A binder at this site on the damage-inducible protein DinB from Pseudomonadota faces a mixed chemical problem. Helices present alanines, an isoleucine and a tryptophan, a nonpolar surface that invites close packing. Around them, and on an adjoining loop, lie acidic and basic side chains that need polar partners if they are covered. The binder is a nanobody, and both chains are numbered sequentially, without an antibody numbering scheme. All structures and binding outcomes here are computed, not measured.

Target sequence: MSTSSLLTSLFEYKAWANQELLVGVRDIDAEAHPKMHKLAIRLLNHTHVVDRIFAAHLIGEAHDYTASNTPDTPTLGELAERVRASDAWYIDYIASLTAPQLAESIAFTFTDGQQGRMSREEILAHLITHGGYHRGMIGRMLSELKLKPPRDVFTGYLHHIEIERRRLP

Starting nanobody sequence: QVQLVEYGGGSVQAGGYLRLSCVASGSISSFFSVGWYRQAPGKERELVASIVGKSVLLYADSVKGRFTISRDNAKNTVYLQMNSLKPEDTAVYYCAAGTFKDPDKIYWGQGTQVTVSS

The two are predicted to dock like this:
């Protein structure tokens, strides 16, 4: 499996995991648990904003984000639509990259003003690990509310969608 | 700033077709997303179809197989071909665009009315 193929699989998994988690957050009773509902949305929105910041860096464009979250909290429907589009963009972006482009260093400025330099593939790996970290926190919040968190497991995902490749002899 | 102008709305009988176009003031090939939303009376605005990045096409389930989004980068124009129209497709159709600078800020056209009579 090439780096490009692995990253494609990981971002397809991320897109699936995000959609499953958005369904889970929708199931929170916002009237009974308004603070937990808002916190779940704000954590997922934070992940989304970081994804958009790095998308701008990856393509060499400026962005207007001044922090790694927004002052306002979107509605869950607004966030779901934005996450769906952003995850689709990343899958398409990765498919367009050659191996030299994946290894190419990108210079950028973090939102706190510090300078950074990472390869495209390192940035993409960061977005996977960062997304998993925050999805795990939201999954724990669902469990505390006696809701069933998504089965957010990459190995399980691969065995569901790649049945033939995973078949034992 | 992104300016968007819609064309091609009108009235048709059920089963008919229309083609909407949206002319943008900037290069649409460099947008994060460009597409179409619609709003029926008394309902919230909903996504109809969009082009995300270079080649990703997203459609609402209610229009899949009937509507086709495309673009002509040389003309900075996005098209919505609307076939097999139904009365429930009656709405104001808005062209919409997002940029990489702030992709969560949607630039909207003024809208064009589509009316499908039974």
């Amino acid at each position: 499996m090439s780096t490009s193929s692995l990253l494609t699989s990981l971002f397809e998994y991320k897109a699936w995991a995000n959609q499953e988690l958005l369904v889970g957050v929708r199931d929170i009773d916002a009237e009974a648990h308004p603070k937990m509902h808002k916190l779940a949305i704000r954590l997922l929105n934070h992940t989304h904003v970081v994804d958009r910041i790095f998308a701008a860096h990856l393509i060499g464009e400026a962005h207007d984000y001044t922090a790694s979250n927004t002052p306002d909290t979107p509605t869950l429907g607004e966030l779901a639509e934005r996450v769906r589009a952003s995850d689709a963009w990343y899958i398409d972006y990765i498919a367009s990259l050659t191996a030299p482009q994946l290894a190419e260093s990108i210079a950028f400025t973090f939102t706190d003003g510090q300078q950074g330099r990472m390869s495209r593939e390192e940035i993409l790996a960061h977005l996977i690990t960062h997304g998993g970290y925050h999805r795990g926190m939201i999954g724990r919040m669902l469990s505390e509310l006696k809701l069933k968190p998504p089965r957010d497991v990459f190995t399980g995902y691969l065995h569901h969608i790649e049945i033939e490749r995973r078949r034992l002899p | 700033q992104v300016q968007l102008v819609e064309y091609g709305g009108g009235s048709v009988q059920a089963g008919g077709y229309l083609r909407l176009s949206c002319v943008a003031s900037g290069s649409i090939s460099s947008f994060f997303s460009v597409g179409w939303y619609r709003q029926a009376p008394g309902k919230e605005r909903e996504l109809v179809a969009s082009i995300v990045g270079k080649s990703v096409l997203l459609y609402a389930d209610s229009v899949k197989g009937r509507f086709t989004i495309s673009r002509d980068n040389a003309k900075n124009t996005v098209y919505l071909q609307m076939n097999s129209l139904k009365p429930e497709d009656t709405a104001v159709y808005y062209c919409a665009a997002g940029t990489f600078k702030d992709p969560d800020k949607i630039y909207w056209g003024q809208g064009t009315q589509v009316t499908v009579s039974s």

In the starting design, binder F32 in CDR1 and F100 in CDR3 both pack on target W89. CDR2 meets target A85, A88 and D92, the rest of the CDR3 contacts involve target H48, R52, D64, Y65 and R82, and framework Y37 hydrogen-bonds to target E81. Every replacement is made in the nanobody. Each design is built from and compared with the reference, the best design so far, initially the starting one.

Binding is evaluated for S55A/K101Y, which is predicted to hurt it greatly. In the reference, S55 of CDR2 hydrogen-bonds to target D92, while K101 of CDR3 meets target D64 through packing, a salt bridge and a backbone-to-backbone hydrogen bond. The variant has no reliable pose. Removing a hydroxyl and a positive charge plausibly deprives both aspartates of partners, but the effects cannot be separated.

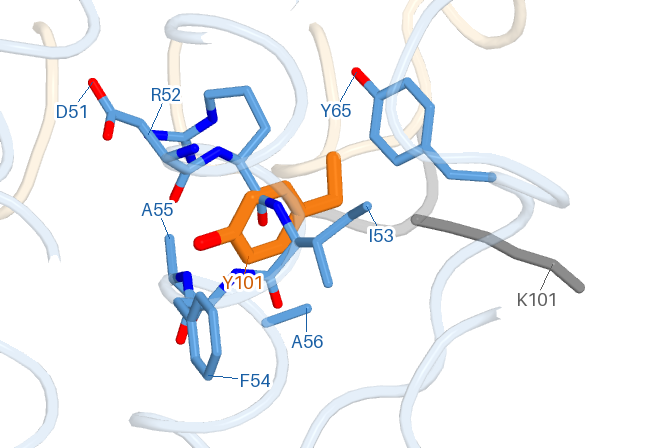
K101Y overlaid on the reference pose near target R52, A55 and Y65, with the old side chain gray, the new one orange and target residues blue. Throughout, dashed lines are the polar contacts of just the one model drawn; some don't hold up in repeat predictions, and the text doesn't count them.

Placed in the reference, G53N/F100V seems strongly unfavorable to predicted binding. G53 of CDR2 only grazes target W89 and D92, whereas F100 packs on target I59, E61 and W89. No dependable pose emerges. Valine may be too short to span that patch, or asparagine may crowd a spot where glycine fits.

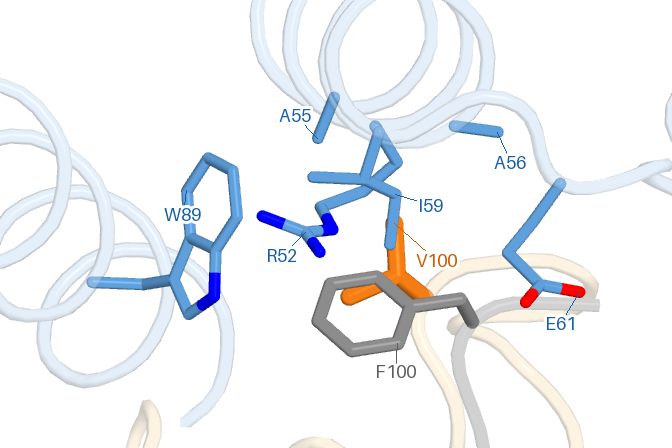
F100V overlaid on the reference pose, with target I59, E61 and W89.

The F32V variant is assessed next, and the predicted verdict is strongly detrimental. The phenylalanine lies against target R52, A85, S86 and W89, and with valine the model cannot place the nanobody with confidence. Since this replacement comes alone, the loss belongs to position 32. Valine is also hydrophobic, so the ring's reach and flat face are probably what matter.

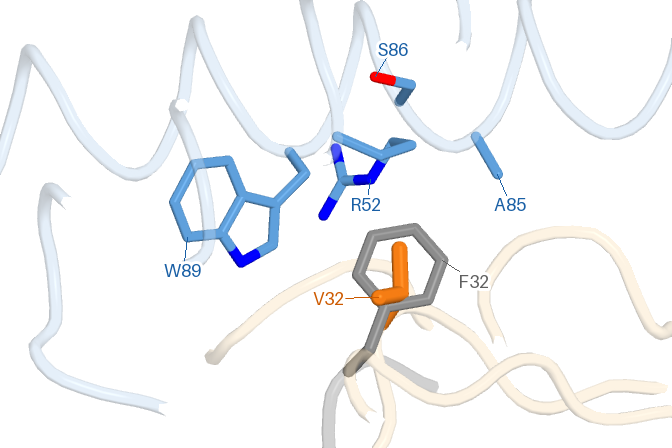
F32V with target R52, A85, S86 and W89.

Evaluation of L58D/K101H predicts that it hurts binding. L58 of CDR2 has only marginal contact with target R84 and A85, and aspartate there forms a salt bridge with R84. H101 keeps the backbone bond to target D64 and packs on target A62, but gives up the salt bridge and packing with D64. Binder Y37 also loses target E81, and binder V56 stops packing on target D92. The new ion pair apparently does not repay these losses.

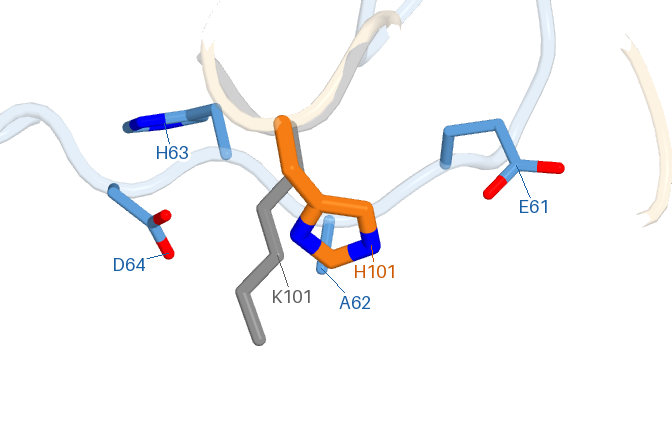
K101H with target E61, A62, H63 and D64.

It seems that V56N/D104Y, introduced into the reference, is highly unfavorable to modelled binding. V56 of CDR2 packs on target A88 and D92, and D104 of CDR3 hydrogen-bonds to target H48 and Y65 while packing on target R82. The variant's pose is uncertain. A bulky, neutral tyrosine may fit poorly where a small carboxylate accepts hydrogen bonds, though the polar replacement at 56 could contribute.

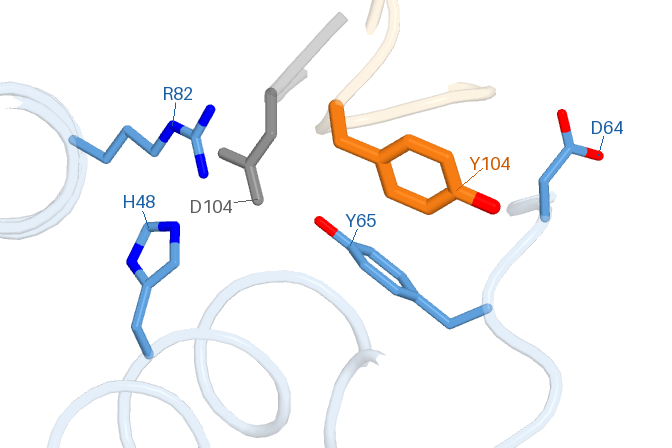
D104Y overlaid on the reference pose, with target H48, Y65 and R82.

For Y59W/D104S, the computed verdict is strongly detrimental. Y59 of CDR2 merely brushes target R84, and again no reliable pose is found. Serine at 104 adds no bulk, but it lacks the charge and reach of aspartate, which may be needed near target H48, Y65 and R82. The tryptophan's share is unresolved.

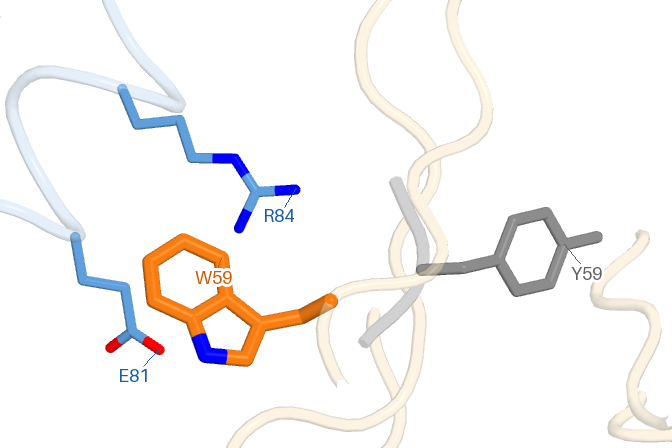
Y59W overlaid on the reference pose, with target E81 and R84.

Binding is evaluated for F100L/D104E, and the prediction is a large loss. Both replacements are conservative, yet the nanobody has no well-defined placement. Leucine stays hydrophobic but offers no ring to target W89, while glutamate holds its charge one carbon farther out. At least one of these positions appears to require a particular shape as well as the right chemical class.

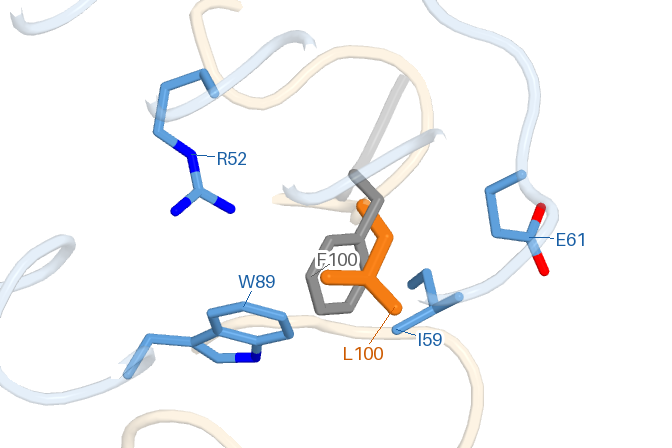
F100L overlaid on the reference pose, with target R52, I59, E61 and W89.

In the reference background, F32V/K101R appears very unfavorable to predicted binding. Arginine preserves the positive charge that faces target D64, but the pose is again unreliable. F32V does this much by itself, so the design shows only that arginine cannot rescue the missing ring.

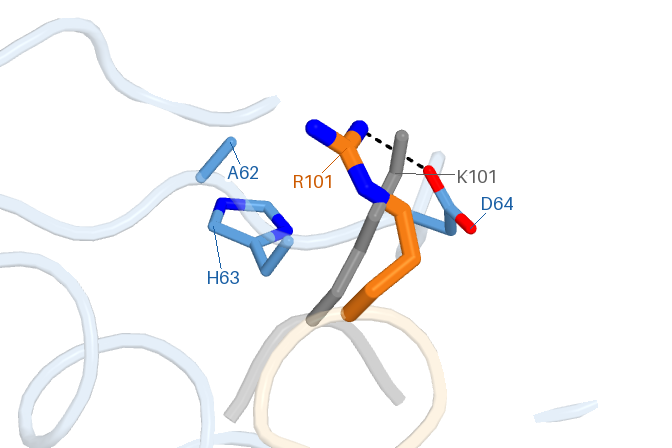
K101R with target A62, H63 and D64.

The F32S/F100L variant receives a strongly detrimental prediction. It removes both rings that pack on target W89, substituting a small polar group and a branched aliphatic one, and yields no trustworthy pose. This is consistent with a need for aromatic packing, without apportioning the loss between the two positions.

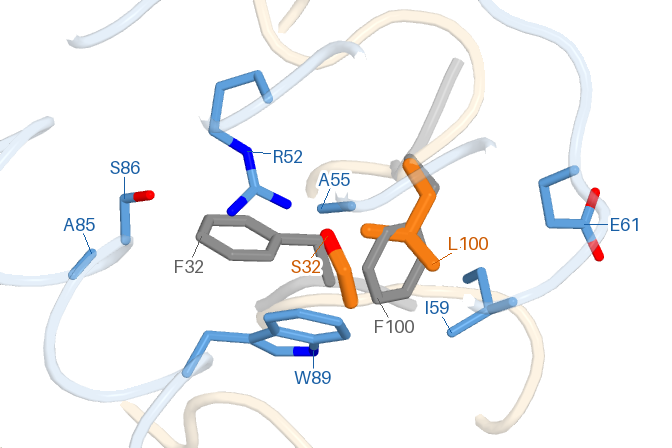
F32S/F100L overlaid on the reference pose, with target R52, I59, A85 and W89.

When evaluated, V52I/V56N is predicted to hurt binding. Isoleucine at 52 in CDR2 keeps valine's packing on target A85 and W89 and adds target A88. N56 still packs on target D92 and trades packing on A88 for a hydrogen bond to its backbone, while binder S55 gains a backbone bond to D92. These contacts do not explain the decline, although crowding or partial burial of the amide is possible. Because V56N permits a pose here, D104Y becomes the likelier cause of the earlier V56N/D104Y result.

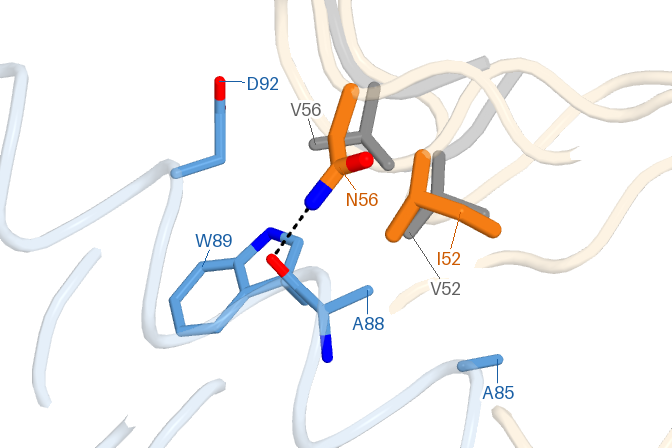
V52I/V56N with target A85, A88, W89 and D92.

It seems that K101R/D102S, placed in the reference, is favorable to predicted binding. R101 retains the salt bridge and backbone bond to target D64 and extends its packing to target A62 and H63. Binder D102 hardly meets D64, whereas serine hydrogen-bonds to it, plausibly turning a like-charge repulsion into an attraction. The gain comes despite lost packing of binder Y37 on target E81 and binder F100 on target E61, and the lost backbone bond from binder K54 to target D92. Both replacements are carried into the new reference, and neither can be credited alone.

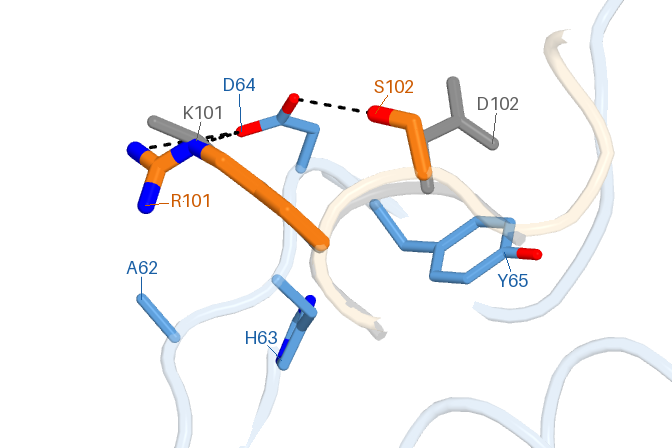
K101R/D102S with target A62, H63, D64 and Y65.

The modelled verdict on S55Q/R101V is strongly detrimental, and the variant has no credible pose. Glutamine may be too long to reproduce the serine's hydrogen bond to target D92. Valine, short and uncharged, can neither pair with target D64 nor extend along the loop as arginine does. Either change could be responsible.

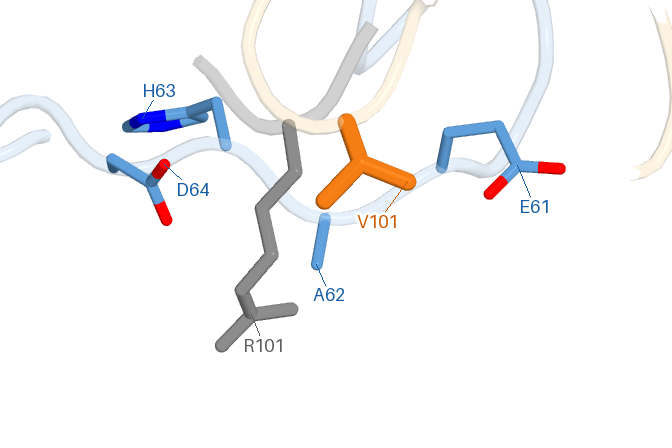
R101V with target E61, A62, H63 and D64.

Binding is evaluated for F32Y/R101I, which is expected to hurt it greatly. Y32 keeps the ring packing on target R52, A85 and W89 and adds hydrogen bonds to the backbone of target A85 and S86, while binder F100 regains target E61. I101 keeps the backbone bond to target D64 and packs on target H63, but loses the salt bridge and the packing on A62 and D64. Losing the long cation is a plausible cause, though the tyrosine hydroxyl may also carry a burial cost.

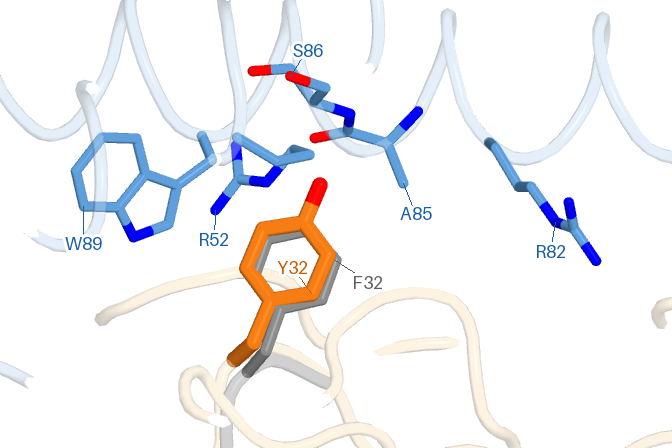
F32Y with target R52, A85, S86 and W89.

Added to the reference, G98S appears favorable to computed binding. Neither glycine nor serine at this CDR3 position makes a persistent target contact in this comparison, and the only gain is packing of binder L58 on target R84. Direct contacts therefore explain little. Serine may restrict a flexible backbone and help hold the loop in its binding shape. G98S joins the reference.

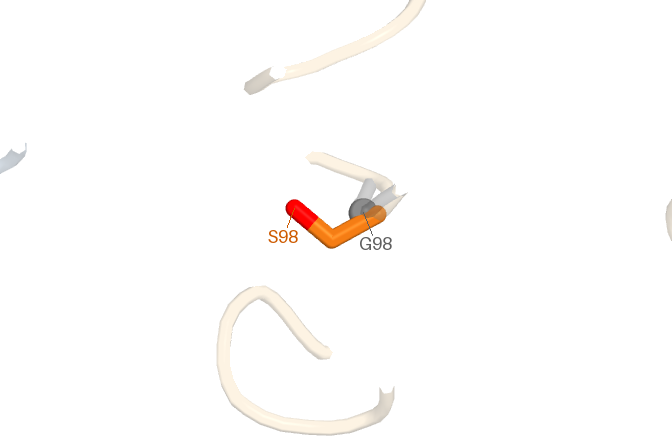
G98S, with no target residue near enough to be drawn.

The V56A/R101K variant is assessed, and the predicted verdict is beneficial. Alanine at 56 keeps the packing on target A88 and D92 and adds a backbone hydrogen bond to D92. The restored lysine keeps only its backbone bond to target D64, so the salt bridge is evidently dispensable here. Binder F32, Y37 and V52 gain packing on target S86, E81 and A88, respectively, while binder D104 loses its bond to target H48. A smaller residue may let CDR2 settle closer to the helix, but no variant isolates it. Both replacements enter the reference.

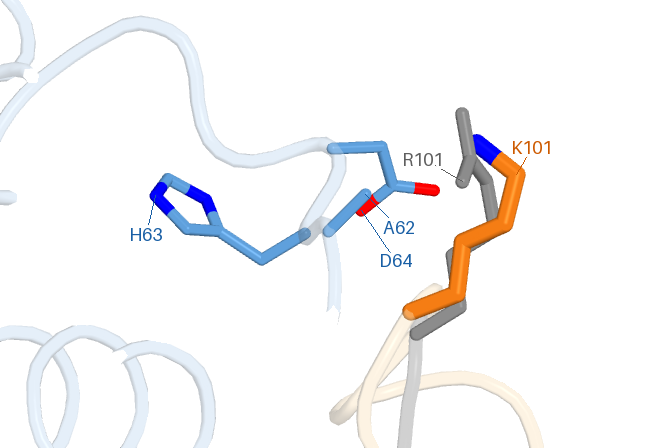
R101K with target A62, H63 and D64.

Evaluation of S55N/Y59W predicts that it neither helps nor hurts binding, so the reference stands. N55 keeps the backbone bond to target D92 but lacks the serine's side-chain bond. W59 makes the same backbone bond to target R84 that tyrosine now makes, and such bonds depend little on side-chain identity. This tolerance points to D104S as the likelier problem in Y59W/D104S, although the background has changed.

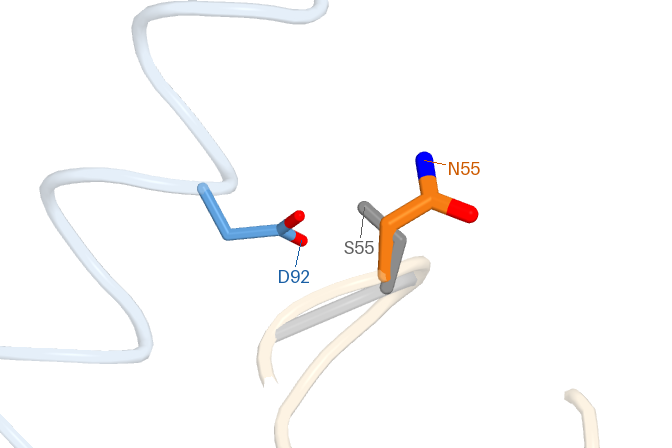
S55N with target D92.

The best design overall is the starting nanobody with V56A/G98S/D102S, position 101 having returned to lysine. Its predicted binding is far better than at the start, and its modelled interface is confident. In this final model, binder S98 and the backbone of binder T99 hydrogen-bond to target R52, and binder D104 forms a salt bridge with target R82.

Final nanobody sequence: QVQLVEYGGGSVQAGGYLRLSCVASGSISSFFSVGWYRQAPGKERELVASIVGKSALLYADSVKGRFTISRDNAKNTVYLQMNSLKPEDTAVYYCAASTFKSPDKIYWGQGTQVTVSS

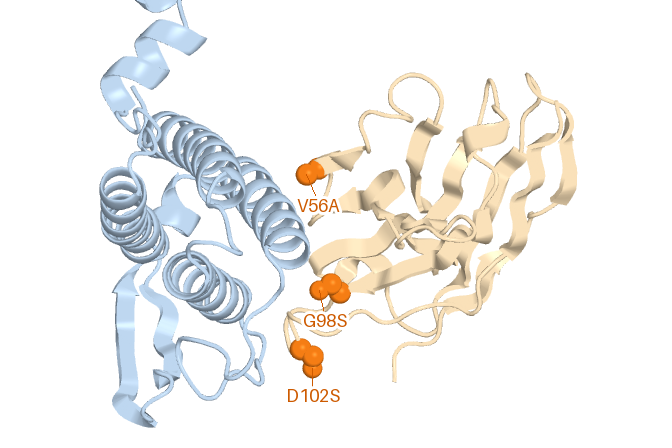
The final complex, with the target pale blue, the binder pale orange and side chains that differ from the start as orange spheres.

For this target, the predictions favor two phenylalanines against target W89: binder F32, which also covers target R52, A85 and S86, and binder F100, which reaches target A55, A56, I59 and E61. Every design with a smaller residue at either position fares much worse, though only F32V is tested alone. Aspartate is preferred at binder 104, beside target Y65 and R82, and designs with tyrosine, serine or glutamate there all lose the pose.

At target D64, the predictions favor lysine or arginine at binder 101, bonded through its backbone, and serine rather than another acid at 102. Designs with aromatic or branched residues at 101 all decline, always alongside a second replacement. Serine is also favored over glycine at binder 98. Along target A85, A88 and D92, compact CDR2 residues do best, with valine at 52, serine at 55 and alanine at 56, while position 55 tolerates asparagine and 59 tolerates tryptophan when changed together. The predictions discourage adding a hydrogen bond or ion pair at the expense of existing packing, since several designs gain one and still rank lower.